Interviewer: What surface of the target does this minibinder cover?

Designer: A patch of helices and loops on a peptidoglycan binding protein, mixing aromatic side chains with several arginines. All structures and binding outcomes here are computed, not measured.

Interviewer: The target sequence is: MTNVDRLIDELIGREGGFVDDPADRGGPTRWGITEQVARAYGYNGDMRQLARATAVEIYRKRYWSGPRFDEVATIYPRVAAELLDTGVNMGPVVAARMLQRGLNLLNDQARAYPDIGVDGAVGPMTIAALRQYKARRGARGEDVLIKILDGLQVSRYAEITEARPANERFFFGWIDHRIGQA

The 72-residue binder starts as: QETPVDRVIRIARNTAERRGYEALKRLYERVFYGGLGDDLMGSDDDNFFLSDAFQELADRFMDLLEEFEALQ

The two are predicted to dock like this:
Amino acid sequence: MTNVDRLIDELIGREGGFVDDPADRGGPTRWGITEQVARAYGYNGDMRQLARATAVEIYRKRYWSGPRFDEVATIYPRVAAELLDTGVNMGPVVAARMLQRGLNLLNDQARAYPDIGVDGAVGPMTIAALRQYKARRGARGEDVLIKILDGLQVSRYAEITEARPANERFFFGWIDHRIGQA
Amino acid sequence: QETPVDRVIRIARNTAERRGYEALKRLYERVFYGGLGDDLMGSDDDNFFLSDAFQELADRFMDLLEEFEALQ
């Protein structure tokens, strides 16, 4: 069981160690959050004074509630946790597109539910498709979606590396560190 | 004027100078494997990994690692 607050704490813990280093105290980065990101989410104070609680809210908005992965969690909480992890690593729009692609692949040529737009925005059509998918497949359906999401991530890193062979220096680490816990 | 790549490399050099080579190696892992690079570069798009900016960041960060390794 993955608690979203625990995941955000892990992200901040790793990034917070970075900010707590004396070399970085004067920079515009705090808790792993750049000044640009903090301003985009409405923080107008001194970056050195950015409270940890405010950083938690920025991460939650950016990677959880803003992309509406919290709504996915009401249906398939382990899928939502996978989307959070993918969103941190590749961007929430990319993660949402992978979910939408997975749902379209699993609709039995639209017999189970219509194809949805693969637009990277979780909305009512995506949620309706996910509910209909769950009604047919239950808990096993969650396991299958997680496998699809992991496979799409691996495939994308492979494509990125094949397109730019210089990325071969990172590929092992990407697969080892960024592909989910399943 | 400072590009996003210049900013990350400046942070990395400061880390190495103030905290040493082991801290620089830990920062490398956070930047390239932990998602910090995407945030510092302001990227939400997986096409970032195909970009010239990402390759410049990777090359310059590796050069910095080699520089500080040689000082051990």

What does Asp39→Gln do in the binder's third helix?

Designer: Asp39 forms a salt bridge with target Arg62 and a hydrogen bond with Tyr63. The calculation favors the mutant, which becomes the incumbent, the design that subsequent substitutions build on. Glutamine rests against target Tyr59 and Tyr63, whose rings may suit a longer, neutral side chain.

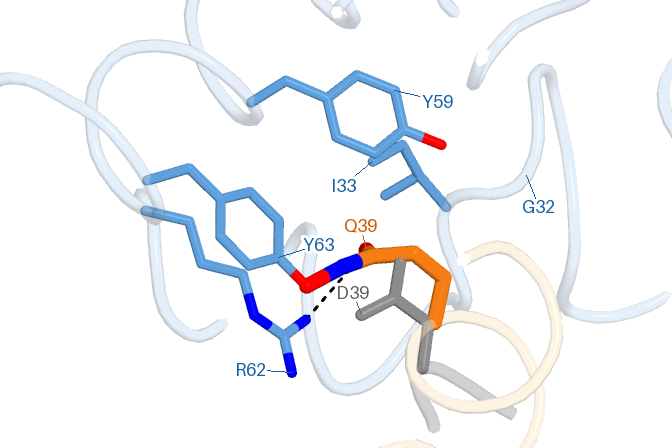
Asp39→Gln, with the old side chain gray, the new one orange, and target residues including Tyr59, Arg62 and Tyr63 blue. Only one of the repeated predictions is pictured each time, with dashes for its possible hydrogen bonds; the discussion ignores those that don't recur across predictions.

Interviewer: And Leu27→Phe + Asp46→Pro?

Designer: Leu27, in helix 2, touches target Phe18; Asp46, in a loop, meets target Val94, Arg97 and Arg156. The predicted effect is positive, so both carry forward. Phenylalanine still touches Phe18, while proline keeps only the backbone hydrogen bond to Arg156. Aromatic packing or a stiffer loop could be responsible.

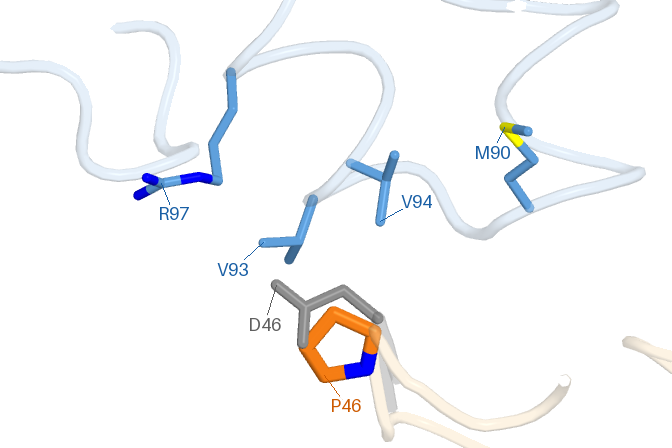
Asp46→Pro beside target Met90, Val94 and Arg97.

Interviewer: What about Tyr33→Gln?

Designer: From helix 2, Tyr33 lies against target Phe170, Gly173, Trp174 and His177. This mutant is strongly disfavored. Of those four, glutamine reaches only His177, suggesting that the ring's broad packing matters.

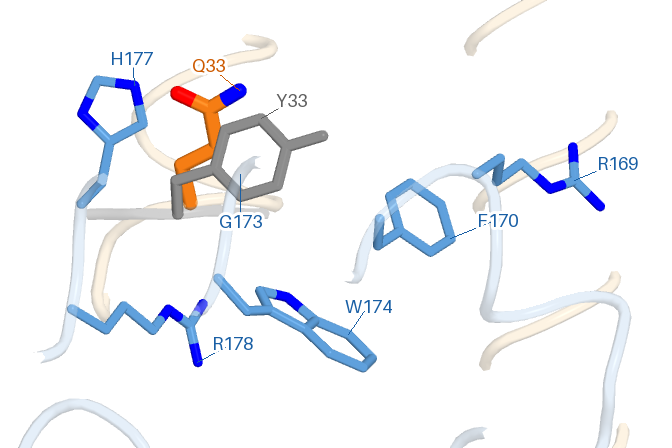
Tyr33→Gln beside target Phe170, Trp174 and His177.

Interviewer: How does Arg19→Trp + Asp52→Tyr fare?

Designer: Arg19, in helix 1, grazes target Gly16 through Phe18; Asp52, in helix 4, pairs with target Arg164. The predicted effect is sharply negative. The mutant cannot be placed reliably, so contacts cannot explain the result or apportion blame.

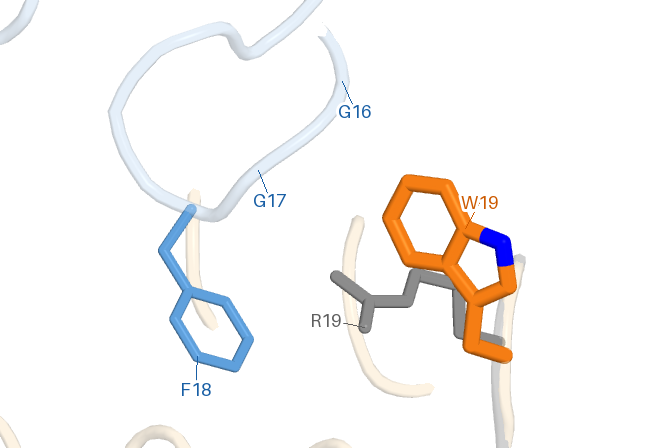
Arg19→Trp, overlaid on the incumbent's pose, near target Gly16, Gly17 and Phe18.

Interviewer: What happens with Gln39→Ile?

Designer: In the incumbent, Gln39 touches target Tyr59 and hydrogen-bonds to Arg62, Tyr63 and the Gly32 backbone. Isoleucine is disfavored. It contacts target Leu11 and both tyrosines, but that packing probably cannot replace the amide's hydrogen bonds.

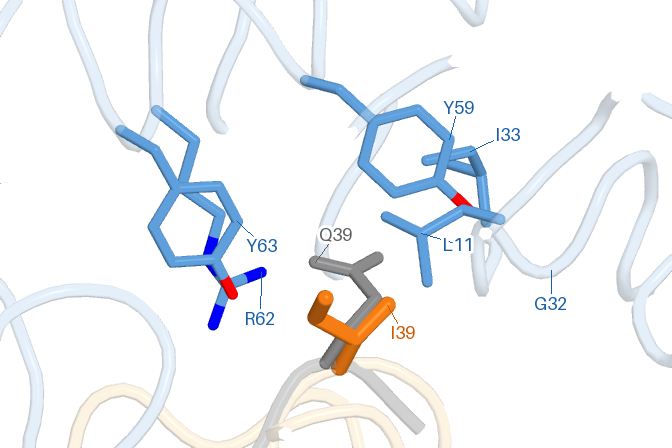
Gln39→Ile among target Leu11, Tyr59 and Tyr63.

Interviewer: And Tyr33→Phe?

Designer: Tyrosine covers the target patch around Trp174, and removing its hydroxyl has a negative predicted effect. Phenylalanine keeps the same partners, so local contacts offer no explanation, though helix 1 loses contacts with target Asp21 and Ala23.

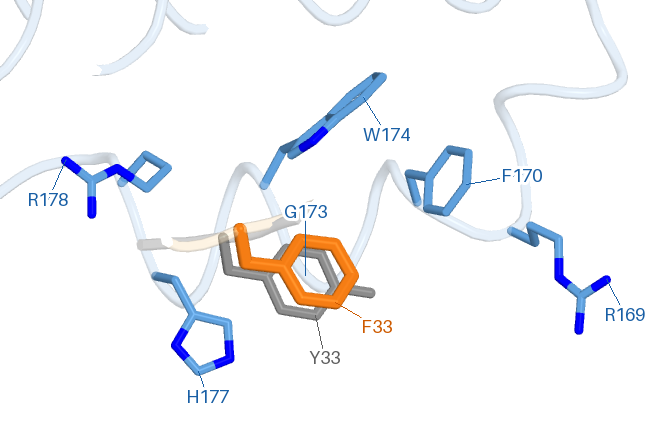
Tyr33→Phe beside target Phe170, Trp174 and His177.

Interviewer: What of Pro46→Gly in the loop?

Designer: Proline's backbone hydrogen-bonds to target Arg156. The calculation heavily disfavors glycine. It keeps that bond and adds one to the target's Met90 backbone, so the cost may lie in loop flexibility.

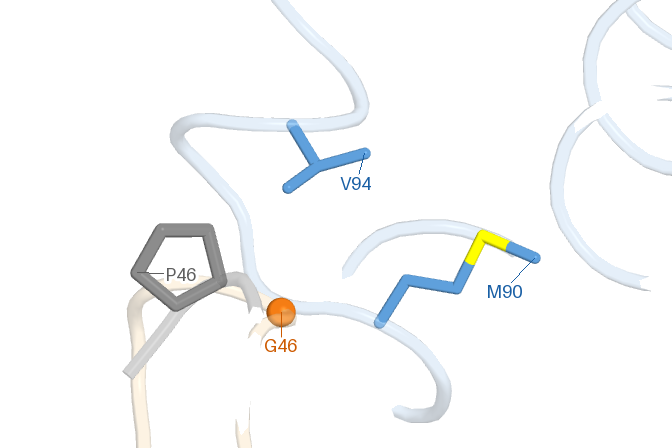
Pro46→Gly near target Met90 and Val94.

Interviewer: Gly35→Arg, in helix 3?

Designer: Gly35 only brushes target Leu11, Val88 and Asn89. The predicted effect is negative, although arginine packs against Leu11 and Val88 and pairs with target Asp85. Helix 1 loses contacts, perhaps because the added bulk alters how the binder sits.

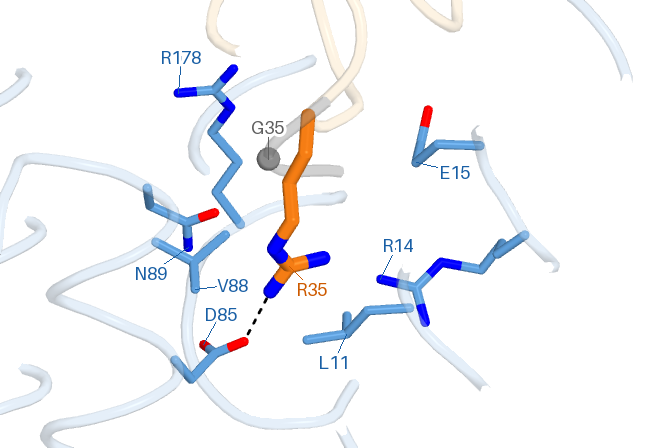
Gly35→Arg among target Leu11, Asp85 and Val88.

Interviewer: How about Leu50→Lys?

Designer: This loop leucine nestles against target Ile160 and Arg164, with a backbone hydrogen bond to the latter. Lysine is strongly disfavored, and no dependable pose emerges. A positive charge plausibly suits neither neighbor.

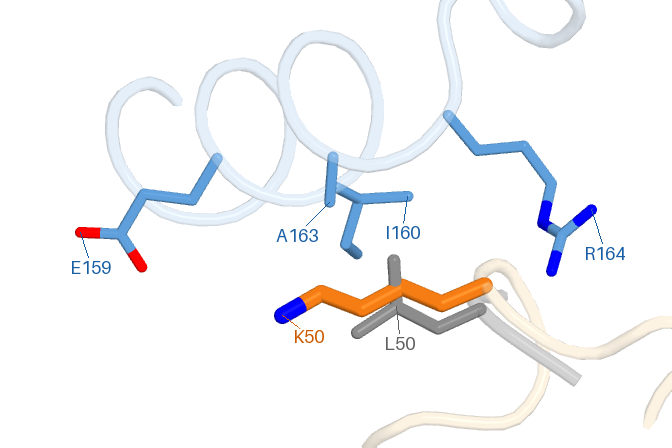
Leu50→Lys near target Ile160, Ala163 and Arg164.

Interviewer: And Arg19→Glu + Leu50→Ile?

Designer: Arg19 skims the target's Gly17 region, and Leu50 sits on Ile160 and Arg164. Together the substitutions have a large negative predicted effect. Glutamate hardly contacts the target, while isoleucine keeps leucine's partners and adds Ala163. Either the charge reversal or the different branching could be at fault.

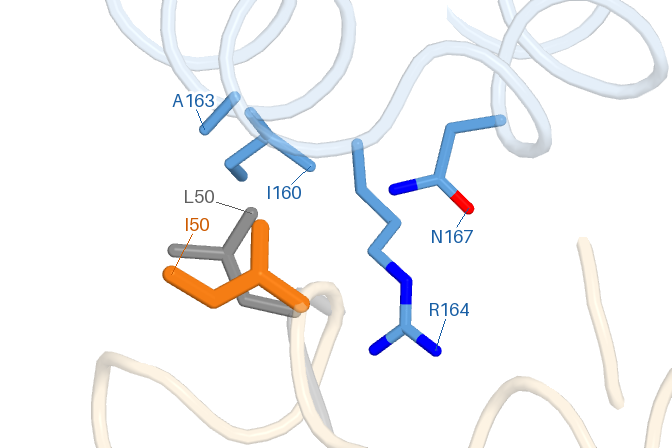
Leu50→Ile beside target Ile160, Ala163 and Arg164.

Interviewer: What does Leu40→Lys do?

Designer: Leu40, in helix 3, lightly touches target Val19 and Gly32. The mutant is disfavored by a wide margin. Lysine finds no stable partner and the binder shifts, so leucine may help position the helix despite its sparse contacts.

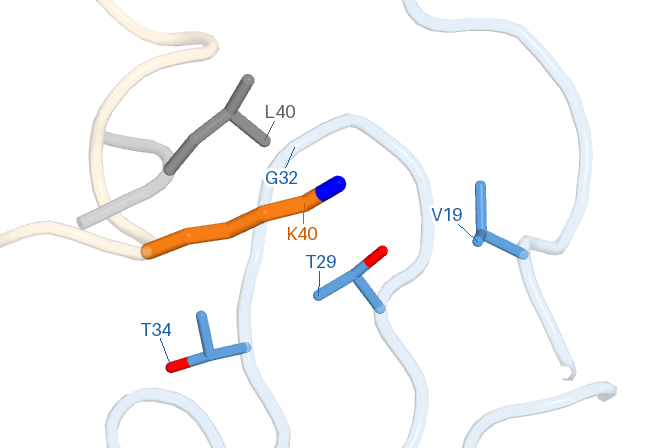
Leu40→Lys near target Val19, Thr29 and Gly32.

Interviewer: And Leu50→Gln?

Designer: Leucine packs against both Ile160 and Arg164 of the target. The predicted effect is strongly negative. Glutamine retains the Ile160 contact and the backbone bond but stops packing on Arg164; a polar tip probably fits this spot poorly.

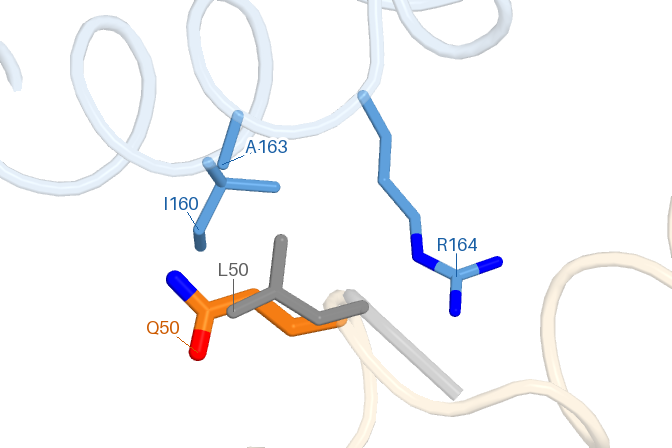
Leu50→Gln beside target Ile160, Ala163 and Arg164.

Interviewer: What about Leu36→Phe?

Designer: Leu36, in helix 3, rests on target Val19. The calculation strongly disfavors phenylalanine. The ring meets target Gly32 instead, and helix 1 loses several contacts, suggesting an awkward fit for the larger side chain.

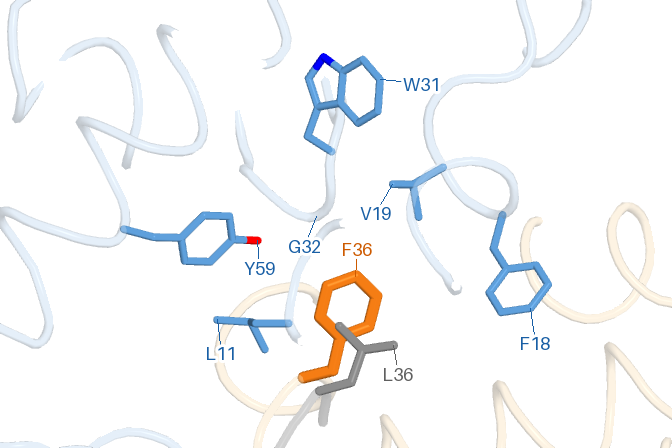
Leu36→Phe among target Phe18, Val19 and Gly32.

Interviewer: How does Arg7→Lys + Leu50→Ser compare?

Designer: Arg7, in helix 1, touches target Thr29, while Leu50 covers target Ile160 and Arg164. This pair is heavily disfavored. Lysine makes no lasting contact and serine scarcely reaches leucine's partners, so lost packing at either site could explain it.

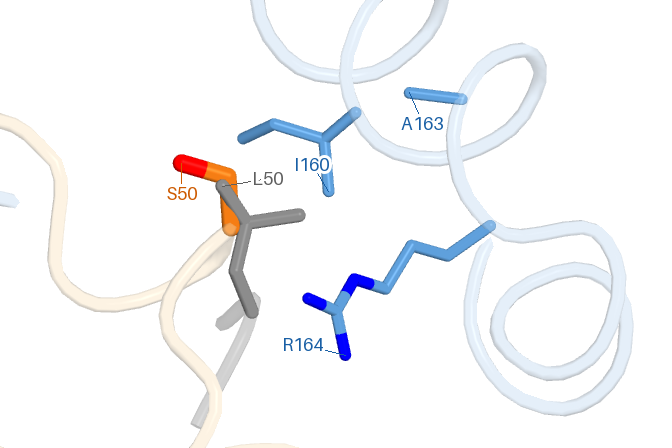
Leu50→Ser near target Ile160, Ala163 and Arg164.

Interviewer: Gln55→Glu, in helix 4?

Designer: Gln55 lies against target Arg164 and hydrogen-bonds to Asn167 and Arg169. The predicted effect is negative. Glutamate gains a salt bridge to Arg164 and touches target Ala166, which apparently does not offset losing those hydrogen bonds and some helix 1 contacts.

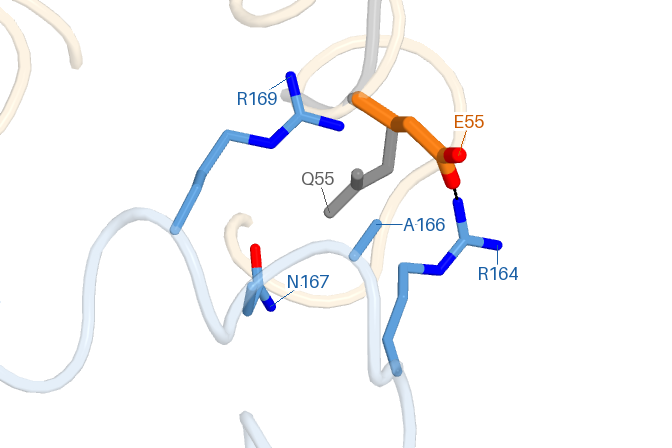
Gln55→Glu among target Arg164, Asn167 and Arg169.

Interviewer: And Asp38→Arg?

Designer: Asp38, in helix 3, hydrogen-bonds to target Tyr63. The calculation favors this mutant, making it the incumbent. Arginine bonds to the backbone of target Asn89 and Met90 and packs against Met90 and Gly91. Its reach and hydrogen-bond donors probably suit the carbonyls there.

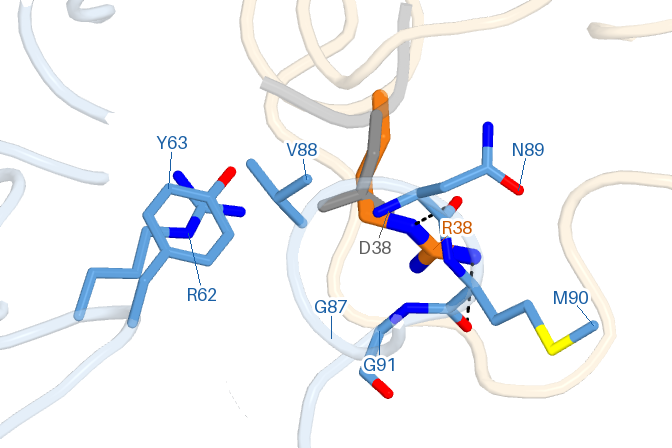
Asp38→Arg near target Tyr63, Asn89 and Met90.

Interviewer: What about Leu36→Arg + Arg38→Asp?

Designer: Leu36 now touches target Leu11, Phe18 and Val19, and Arg38 holds the backbone around target Met90. The predicted effect is strongly negative. Arg36 engages only Leu11, and Asp38 merely grazes target Val88 and Asn89. Aspartate already ranks below arginine at 38, and a charge among hydrophobic residues at 36 may add to the cost.

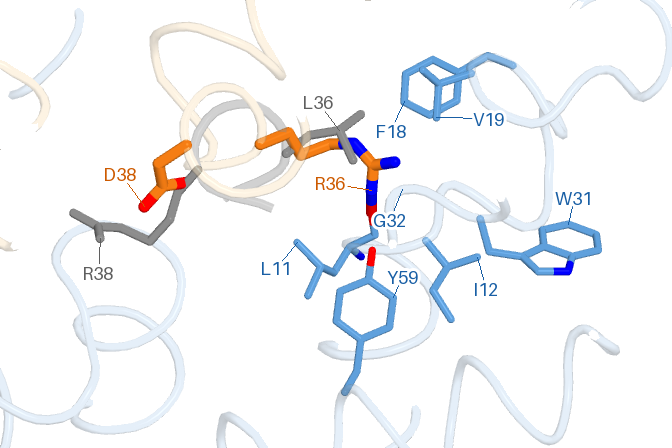
Leu36→Arg + Arg38→Asp, with target Leu11, Phe18 and Val19.

Interviewer: Which design ranks highest overall?

Designer: The one carrying Leu27→Phe + Asp38→Arg + Asp39→Gln + Asp46→Pro, which the calculation strongly favors over the start: QETPVDRVIRIARNTAERRGYEALKRFYERVFYGGLGRQLMGSDDPNFFLSDAFQELADRFMDLLEEFEALQ

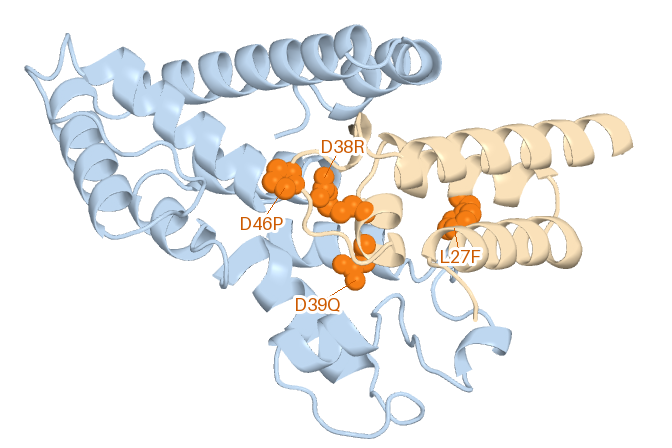
The whole final complex, with the target pale blue, the binder pale orange and the substituted side chains as orange spheres.

Interviewer: So what does this target want from a binder?

Designer: The predictions favor hydrophobic packing bordered by well-placed polar groups. Binder Phe32, Tyr33, Phe49 and Phe54 cover the target's Phe170 and Trp174 patch, with tyrosine preferred at 33. Binder Asp44, Asp52 and Asp59 pair with target arginines, though no mutant isolates their contributions.

In helix 3, the calculation prefers arginine at 38 and glutamine at 39, both reaching target backbone, and leucine at 36 and 40. In the following loop it prefers proline to glycine at 46, and leucine at 50 against target Ile160.

It disfavors polar replacements for those leucines, extra bulk at 35 or 36, and losing the ring at 33. An added salt bridge, as at 35 or 55, does not guarantee better predicted binding.